Side-chain chemistry at an antibody interface with a CYTH domain

The site on this CYTH domain-containing protein from Actinomycetes posed a problem of polar recognition. Its strands and loops were rich in charged and hydroxyl-bearing side chains, so a binder had to replace the hydrogen bonds these groups made with water while finding little hydrophobic surface to bury. All structures here were modelled, and every effect on binding should be read as a prediction drawn from them.

The target sequence was: MTREIEVKYRVRDLAALEAALLHRGVRLSPPAHQDDQAYAEQGWTYGQSKLGVTFARLRTQQGRHLFTVKRPLDNAMACFEHETEVTDRAEMHSAIVAMGFYPTVRIVKTRRTSTLKNMTICVDEVEHAGSFVEIERTVHGDENGLAVQEELHAFACSLGLDLERTTETYDSLVRAT

The starting antibody Fv was: VH: QVQLQESGPGLVKPSETLSLTCTVSGFSISDHDWHWVRQAPGKGLEWLGVITSSGKTHYNTPFTSRLTISVDTSKNQFSLKLSSVTAADTAVYYCAREFSSAFDHWGQGTLVTVSS VL: EIVLTQSPDFQSVTPKEKVTITCRASQSVSYKLHWYQQKPDQSPKLLIKHATDLESGIPSRFSGSGSGTDFTLTINSLEAEDAATYYCQQHHSYPFTFGQGTKLEIK

Predicted complex (target, then binder):
């Protein structure tokens, strides 16, 4: 099985980060804006198991609106997920609520990406949460994920910036503000 | 720029070992994961195996006893050896780079015919 | 082993039409599915990564959707140059596998 190993940092000085990355030959992509509204079934709250619970997401990206439904399963033989484009975000939001979901977190971010060696570097500006850099790499199943995390962390430290490491998701970071 | 080029004999006799080399330019071979994929004439793509940047290998189940993938860092090359070949091993063989789990660069492919 | 079943195996299409190709996985691969295009006598070319992400340099008429077990590649306005065989591929679990291919021809 393959997996993504990542490290994430809060960025206090975005211009300094961009300059440090450029010195390493890392040229960031044009910014991509993404606006996600998450939804959960009525009766589920944060802290409860997500297994067997249906979640929805309404994502706007590059003028397109995507409706996604997911149900995490503990059965490796089955996964439930479907996604389609919708034409009207506001009407779709109302339909999702009418179907028995409630809105949870909204995550609005601008992402710029680049690569260096086998790493993907994402620089994110997340509304209400701040600026972040994520550095990630694909590993194959028997590779030591902790050792890979330490390599990614060493790269981040080599930038010589005041970066604050975090393991929180953007969901948690946005909800804490 | 990244370029991958397969090389090796185009004709191999049954029961012998098929040996191919992929020469990589534009990137260091030790920084990435490298795959072999083949395609029998008129058929679909078949994944053979991978060698990771750490030197570990994973092979497709039918090939575990016959396939060896290795790296030569000094030449920036990786290679495939497939032993005990039969006519069923006649195919175009591709080398490919994995990045973010996708095969984003492929060699041009080389046809290997197994025939007496 | 995860089996990927594409539909259709073959389609003859008129330029400018919308084309939809499906890929069904025998078990969930989450979003770990990629699409490749292979023109005659050429190497495969990455089109879509992680189910939905358009590879750099690929025309915007190509799009991908789905996750889990059901995936779709869409060509919104077919061009003559899109005549090729299309493959889905999963990277969720060893062995990595491809769909059997969908061949598109121009009417």
């Amino acid at each position: 099985m393959t997996r993504e190993i990542e490290v994430k940092y809060r960025v206090r000085d975005l211009a300094a980060l961009e300059a440090a990355l450029l010195h390493r030959g890392v040229r960031l992509s044009p910014p991509a804006h993404q606006d996600d509204q998450a939804y959960a079934e009525q009766g589920w709250t944060y802290g409860q198991s997500k297994l067997g619970v249906t979640f929805a997401r309404l994502r706007t990206q590059q003028g397109r609106h995507l409706f996604t439904v997911k149900r995490p399963l503990d059965n490796a033989m089955a996964c439930f997920e479907h996604e389609t484009e919708v034409t009207d975000r506001a009407e779709m939001h109302s339909a999702i609520v009418a179907m028995g979901f409630y809105p949870t977190v909204r995550i609005v971010k601008t992402r710029r990406t680049s690569t260096l060696k086998n790493m993907t570097i994402c620089v994110d500006e997340v509304e209400h949460a701040g600026s972040f850099v994520e550095i990630e790499r694909t590993v194959h199943g028997d590779e030591n994920g902790l050792a890979v995390q330490e390599e990614l962390h060493a790269f981040a430290c080599s930038l010589g910036l005041d970066l604050e490491r975090t393991t929180e998701t953007y969901d948690s970071l946005v909800r804490a503000t | 720029q990244v370029q991958l080029q397969e090389s090796g004999p185009g004709l191999v006799k049954p029961s012998e070992t098929l040996s191919l080399t992929c020469t990589v330019s534009g990137f260091s071979i030790s920084d990435h994961d490298w795959h072999w994929v083949r395609q029998a004439p008129g058929k679909g793509l078949e994944w053979l195996g991978v060698i990771t940047s750490s030197g570990k290998t994973h092979y497709n189940t039918p090939f575990t006893s016959r396939l060896t993938i290795s790296v030569d860092t000094s030449k920036n090359q990786f290679s495939l050896k497939l032993s005990s070949v039969t006519a069923a091993d006649t195919a175009v063989y591709y080398c490919a780079r994995e990045f973010s789990s996708a095969f984003d660069h492929w060699g041009q492919g080389t046809l290997v015919t197994v025939s007496s | 082993e995860i089996v990927l079943t594409q539909s259709p195996d073959f389609q003859s299409v008129t330029p400018k039409e919308k084309v939809t190709i499906t890929c069904r996985a025998s078990q969930s691969v989450s979003y770990k599915l990629h699409w490749y295009q292979q023109k005659p006598d050429q190497s495969p070319k990455l089109l879509i990564k992680h189910a939905t992400d358009l590879e750099s340099g690929i025309p915007s008429r190509f799009s991908g959707s789905g996750s889990g077990t059901d995936f779709t590649l869409t060509i919104n306005s077919l061009e003559a140059e899109d005549a090729a065989t299309y493959y889905c591929q999963q990277h969720h679990s060893y062995p990595f596998t491809f769909g059997q291919g969908t061949k598109l021809e121009i009417k």

Numbering is sequential along each chain. Antibody residues are marked heavy or light, and unmarked residues belong to the target. Each variant was compared with the baseline, the best design up to that point.

Heavy F99Y added a hydroxyl to a CDR-H3 ring that lay against T115, N118 and M119. The prediction was a large regression from the baseline. No reliable binding pose emerged, but the longer, rigid side chain may have been hard to accommodate.

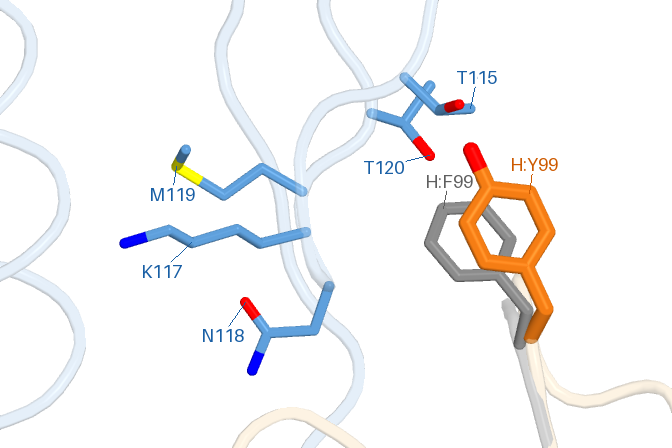
Heavy F99Y is overlaid on the baseline pose, with the old side chain gray, the new one orange, and target T115, K117, N118, M119 and T120 blue. The close-ups each come from a single predicted structure, whose polar contacts are dashed; a bond that most other predictions lack is treated as absent in the text.

Heavy E98G removed the CDR-H3 carboxylate that hydrogen-bonded to H140. It was classed as strongly affinity-lowering in the prediction. The complex could not be modelled with confidence, although a lost bond and a more flexible loop were both plausible costs.

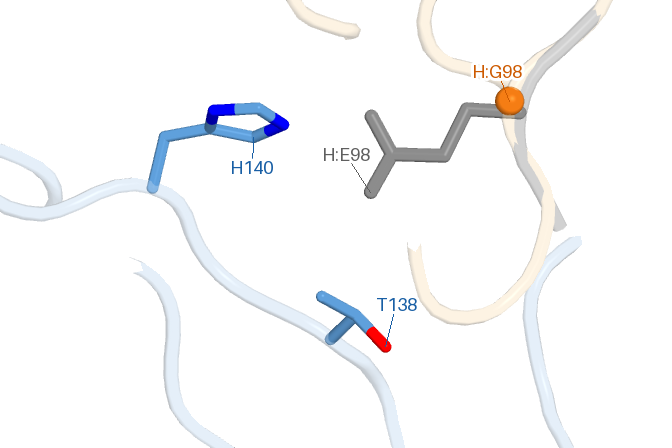
Heavy E98G is overlaid on the baseline pose beside target T138 and H140.

Light Y94K replaced a CDR-L3 tyrosine that rested on H140 and hydrogen-bonded to it. The substitution neither helped nor hurt predicted binding appreciably, and it was not kept. Lysine still touched H140 but made no hydrogen bond, and light F96 lost its contact with T2. The tyrosine's bond therefore seemed dispensable.

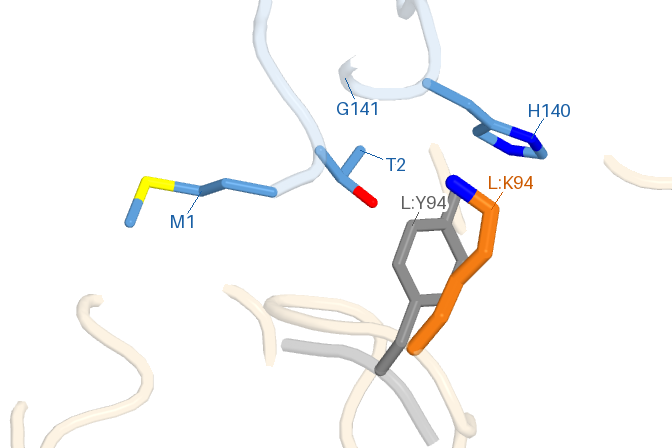
Light Y94K is shown with target M1, T2, H140 and G141.

Heavy T52D put a carboxylate in place of a CDR-H2 threonine that sat against H140. The variant was expected to bind far more loosely than the baseline. Its placement was uncertain, but the added negative charge may have been repelled by nearby D142 and E143.

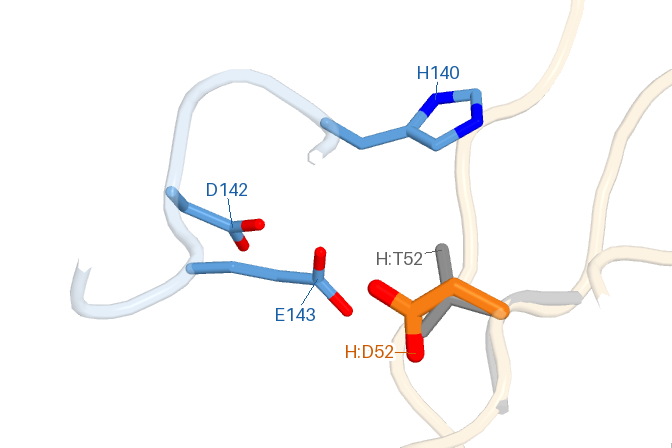
Heavy T52D is overlaid on the baseline pose near target H140, D142 and E143.

Heavy E98D shortened the side chain that bonded to H140 by one methylene while preserving its charge. The computed result was a steep regression, with no dependable pose. Together with the glycine variant, this suggested that the position needed a carboxylate held at the full reach of glutamate.

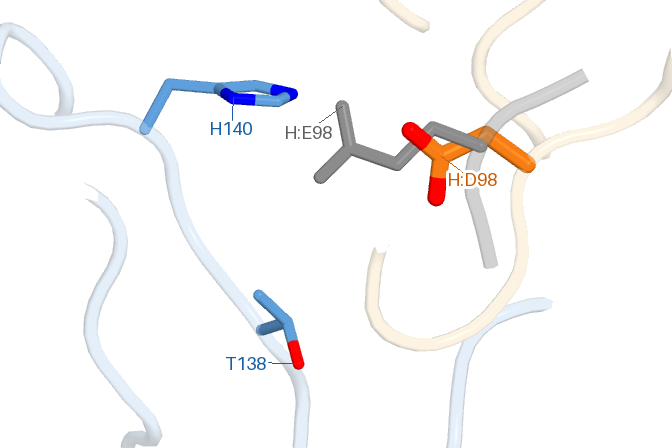
Heavy E98D is shown with target T138 and H140.

Heavy H32E replaced a CDR-H1 histidine that lay against K117. It was predicted to lower affinity sharply. No convincing complex was obtained, despite the apparent opportunity for a salt bridge. An exposed ion pair may have been poor compensation for losing the ring's packing.

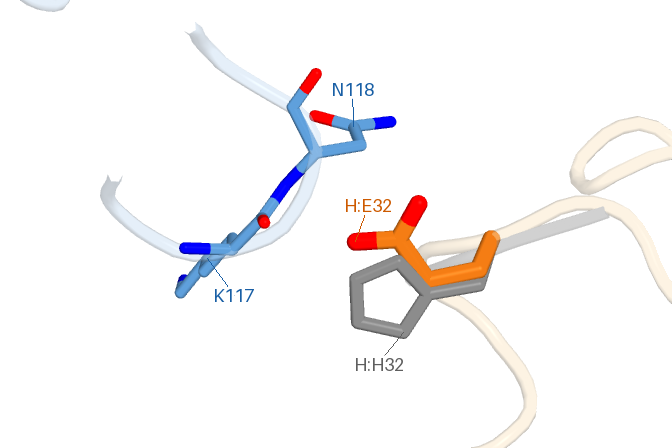
Heavy H32E is overlaid on the baseline pose beside target K117 and N118.

Heavy F99N exchanged the ring contacting T115, N118 and M119 for a short amide. This hurt predicted binding badly and left the pose unresolved. Asparagine may have been too short to reach the surface around T115.

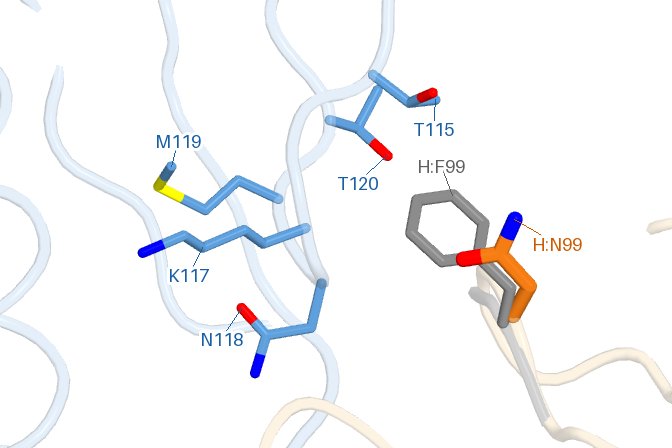
Heavy F99N is overlaid on the baseline pose with target T115, K117, N118, M119 and T120.

Light F96I placed a branched aliphatic residue where a CDR-L3 ring had touched both T2 and H140. Binding was expected to be much looser than in the baseline. There was no trustworthy pose to inspect, but isoleucine perhaps could not span the two residues as the flat ring had.

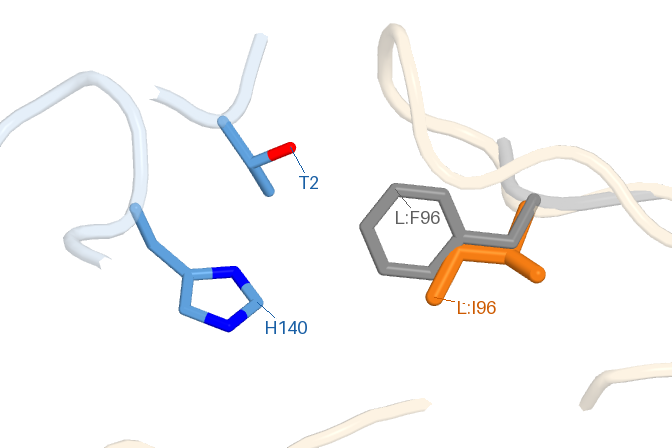
Light F96I is overlaid on the baseline pose beside target T2 and H140.

Heavy S100V altered a CDR-H3 serine that only grazed E4 and T138. The prediction was a severe regression, and the antibody could not be placed reliably. A branched, nonpolar group probably suited these polar surroundings poorly, however little the serine had touched.

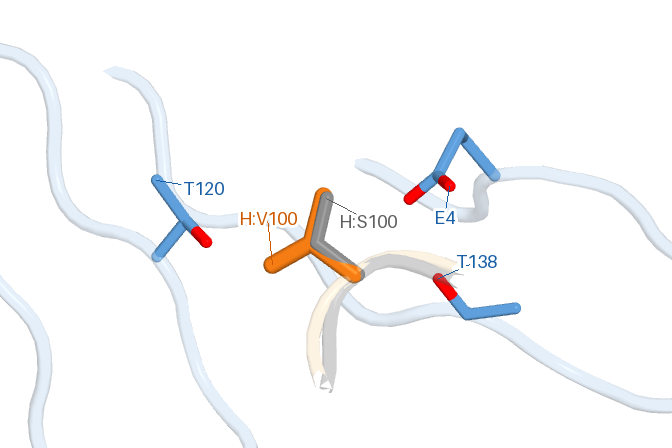
Heavy S100V is overlaid on the baseline pose near target E4, T120 and T138.

Light Y94E substituted an acid for the tyrosine that packed against and bonded to H140. The variant was predicted to be affinity-enhancing and became the baseline. Glutamate made only glancing contact with H140, while light H92 gained packing against M1. These contacts did not fully explain the gain. Since lysine had been neutral, removing the ring seemed insufficient, and a negative charge may have suited the neighbourhood of the target's amino terminus.

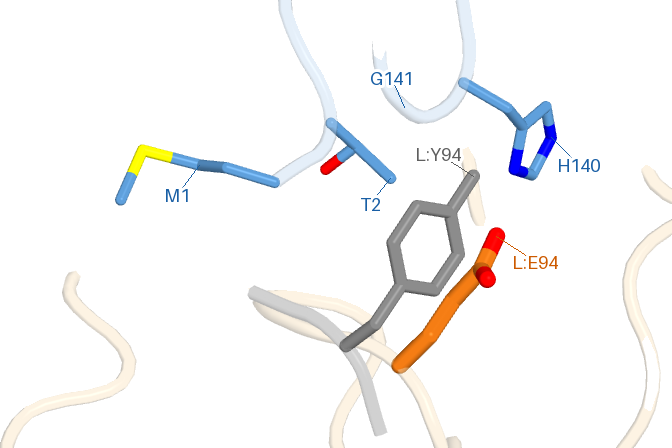
Light Y94E is shown with target M1, T2, H140 and G141.

Heavy S100Y, made with light Y94E in place, enlarged a serine that now only brushed T138. It greatly hurt computed binding and gave no well-defined pose. As with valine, extra bulk at this position was a likely cause.

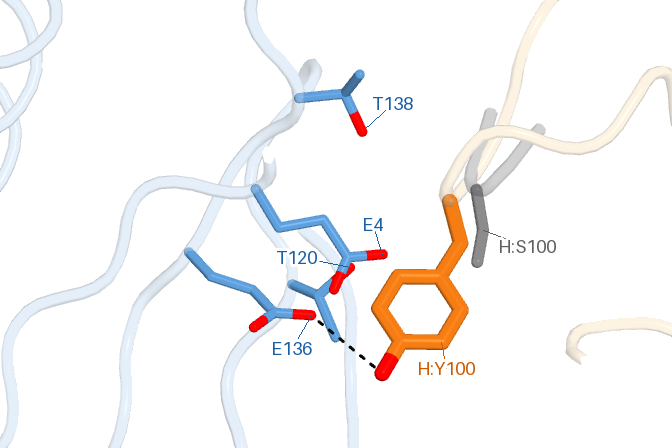
Heavy S100Y is shown with target E4, T120, E136 and T138.

Heavy H58Y replaced a CDR-H2 histidine that scarcely reached H140. The variant was predicted to bind more tightly than the baseline and was carried forward. Tyrosine lay against H140 and G141 and hydrogen-bonded to the backbone of H140 and D142, as well as to the D142 side chain. Heavy T52 gained packing and a hydrogen bond with E143, and heavy H32 met N118. The longer ring and its hydroxyl probably bridged a gap to this target loop that histidine had left open.

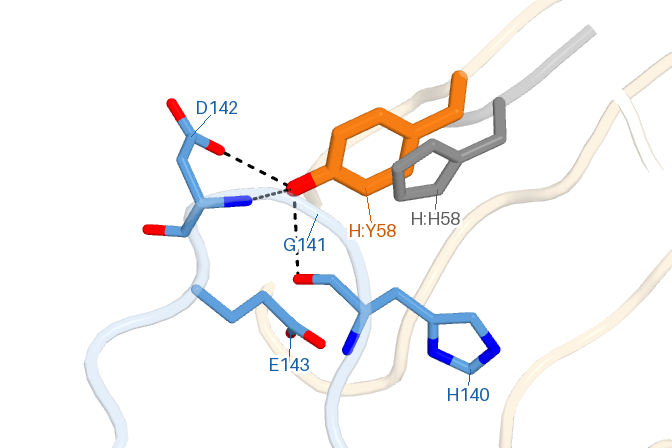
Heavy H58Y is shown with target H140, G141, D142 and E143.

Heavy S54I removed a CDR-H2 hydroxyl that hydrogen-bonded to E143. The modelled outcome was a regression from the baseline. Isoleucine merely rested against E143, heavy T52 lost its hold on that residue, and heavy H32 parted from N118. New contacts with H140 from light H91 and light E94 evidently did not compensate. Covering a carboxylate with hydrocarbon while taking away its hydrogen-bond donors was the likely penalty.

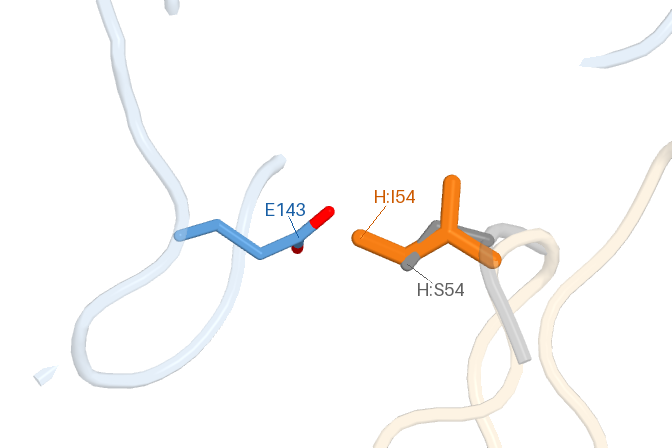
Heavy S54I is shown with target E143.

Heavy F99Q put a flexible amide in place of the ring that contacted T115, N118 and M119. It was computed to enhance affinity and joined the baseline. Glutamine kept only the packing against T115, but heavy S100 gained a hydrogen bond to T120, and heavy D31 formed a backbone-to-backbone bond with N118. Against this, heavy H32 lost contact with N118, light S28 lost contact with M77, and heavy D33 came close to the like-charged E143. Glutamine may have offered reach that asparagine lacked and flexibility that the rings lacked, letting its neighbours settle into hydrogen bonds. The comparison was imperfect, because asparagine and tyrosine had been tried on the starting design.

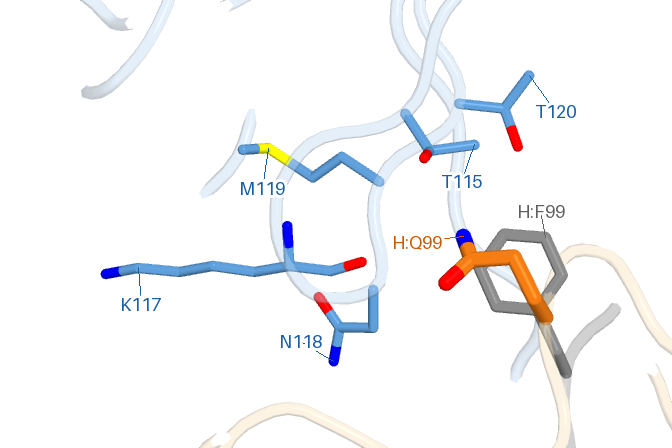
Heavy F99Q is shown with target T115, K117, N118, M119 and T120.

Heavy S100Y was then made on this baseline, in which the serine hydrogen-bonded to T120. It hurt predicted binding, though by less than before, and was not kept. Tyrosine packed against T120 and E136 and bonded to E136, but the bond to T120 disappeared, as did one from the light G64 backbone to R64. Making room for the ring may have shifted the antibody enough to outweigh the local gains.

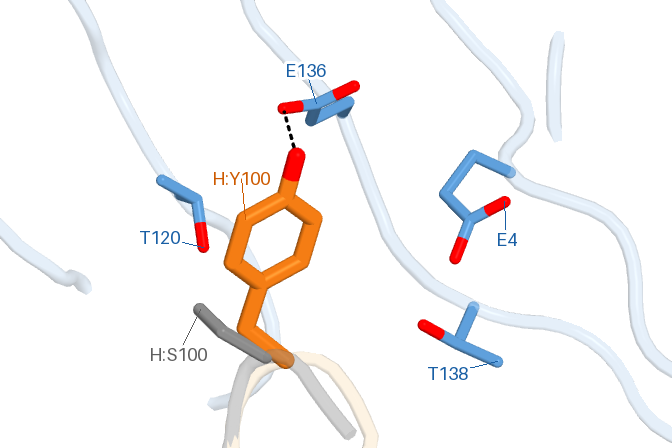
Heavy S100Y is shown beside target E4, T120, E136 and T138.

The best design overall was light Y94E + heavy H58Y + heavy F99Q, which had a confidently modelled interface and was predicted to bind far better than the start.

Its sequence was: VH: QVQLQESGPGLVKPSETLSLTCTVSGFSISDHDWHWVRQAPGKGLEWLGVITSSGKTYYNTPFTSRLTISVDTSKNQFSLKLSSVTAADTAVYYCAREQSSAFDHWGQGTLVTVSS VL: EIVLTQSPDFQSVTPKEKVTITCRASQSVSYKLHWYQQKPDQSPKLLIKHATDLESGIPSRFSGSGSGTDFTLTINSLEAEDAATYYCQQHHSEPFTFGQGTKLEIK

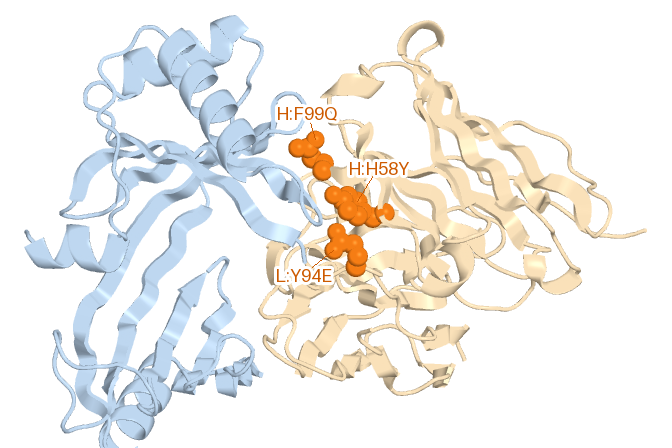
The whole final complex is shown with the target pale blue, the antibody pale orange, and the side chains that differ from the start as orange spheres.

Taken together, the predictions favored a binder that enclosed H140 and supplied hydrogen bonds to the loop following it. Heavy D33 and a full-length glutamate at heavy 98 bonded to the histidine, while aromatic rings at light 96 and heavy 58 lay against it, the latter also engaging the loop backbone. Small hydroxyl residues at heavy 52 and 54 served E143, and heavy K56 paired with D142. Glutamate was preferred at light 94, where in the final model it bonded to the backbone of M1 and G141. On the patch from T115 to T120, the favored residues were histidine at heavy 32, glutamine at heavy 99 and serine at heavy 100. Further light-chain contacts with E4, R57, R64, E81 and E83 extended the interface but were not tested by substitution.

The predictions disfavored new acids at heavy 32 and 52, shortened side chains at heavy 98, asparagine or tyrosine at heavy 99, isoleucine at heavy 54 or light 96, and added bulk at heavy 100. On this polar surface, they generally preferred a hydrogen-bonding group at a suitable reach to additional hydrophobic bulk.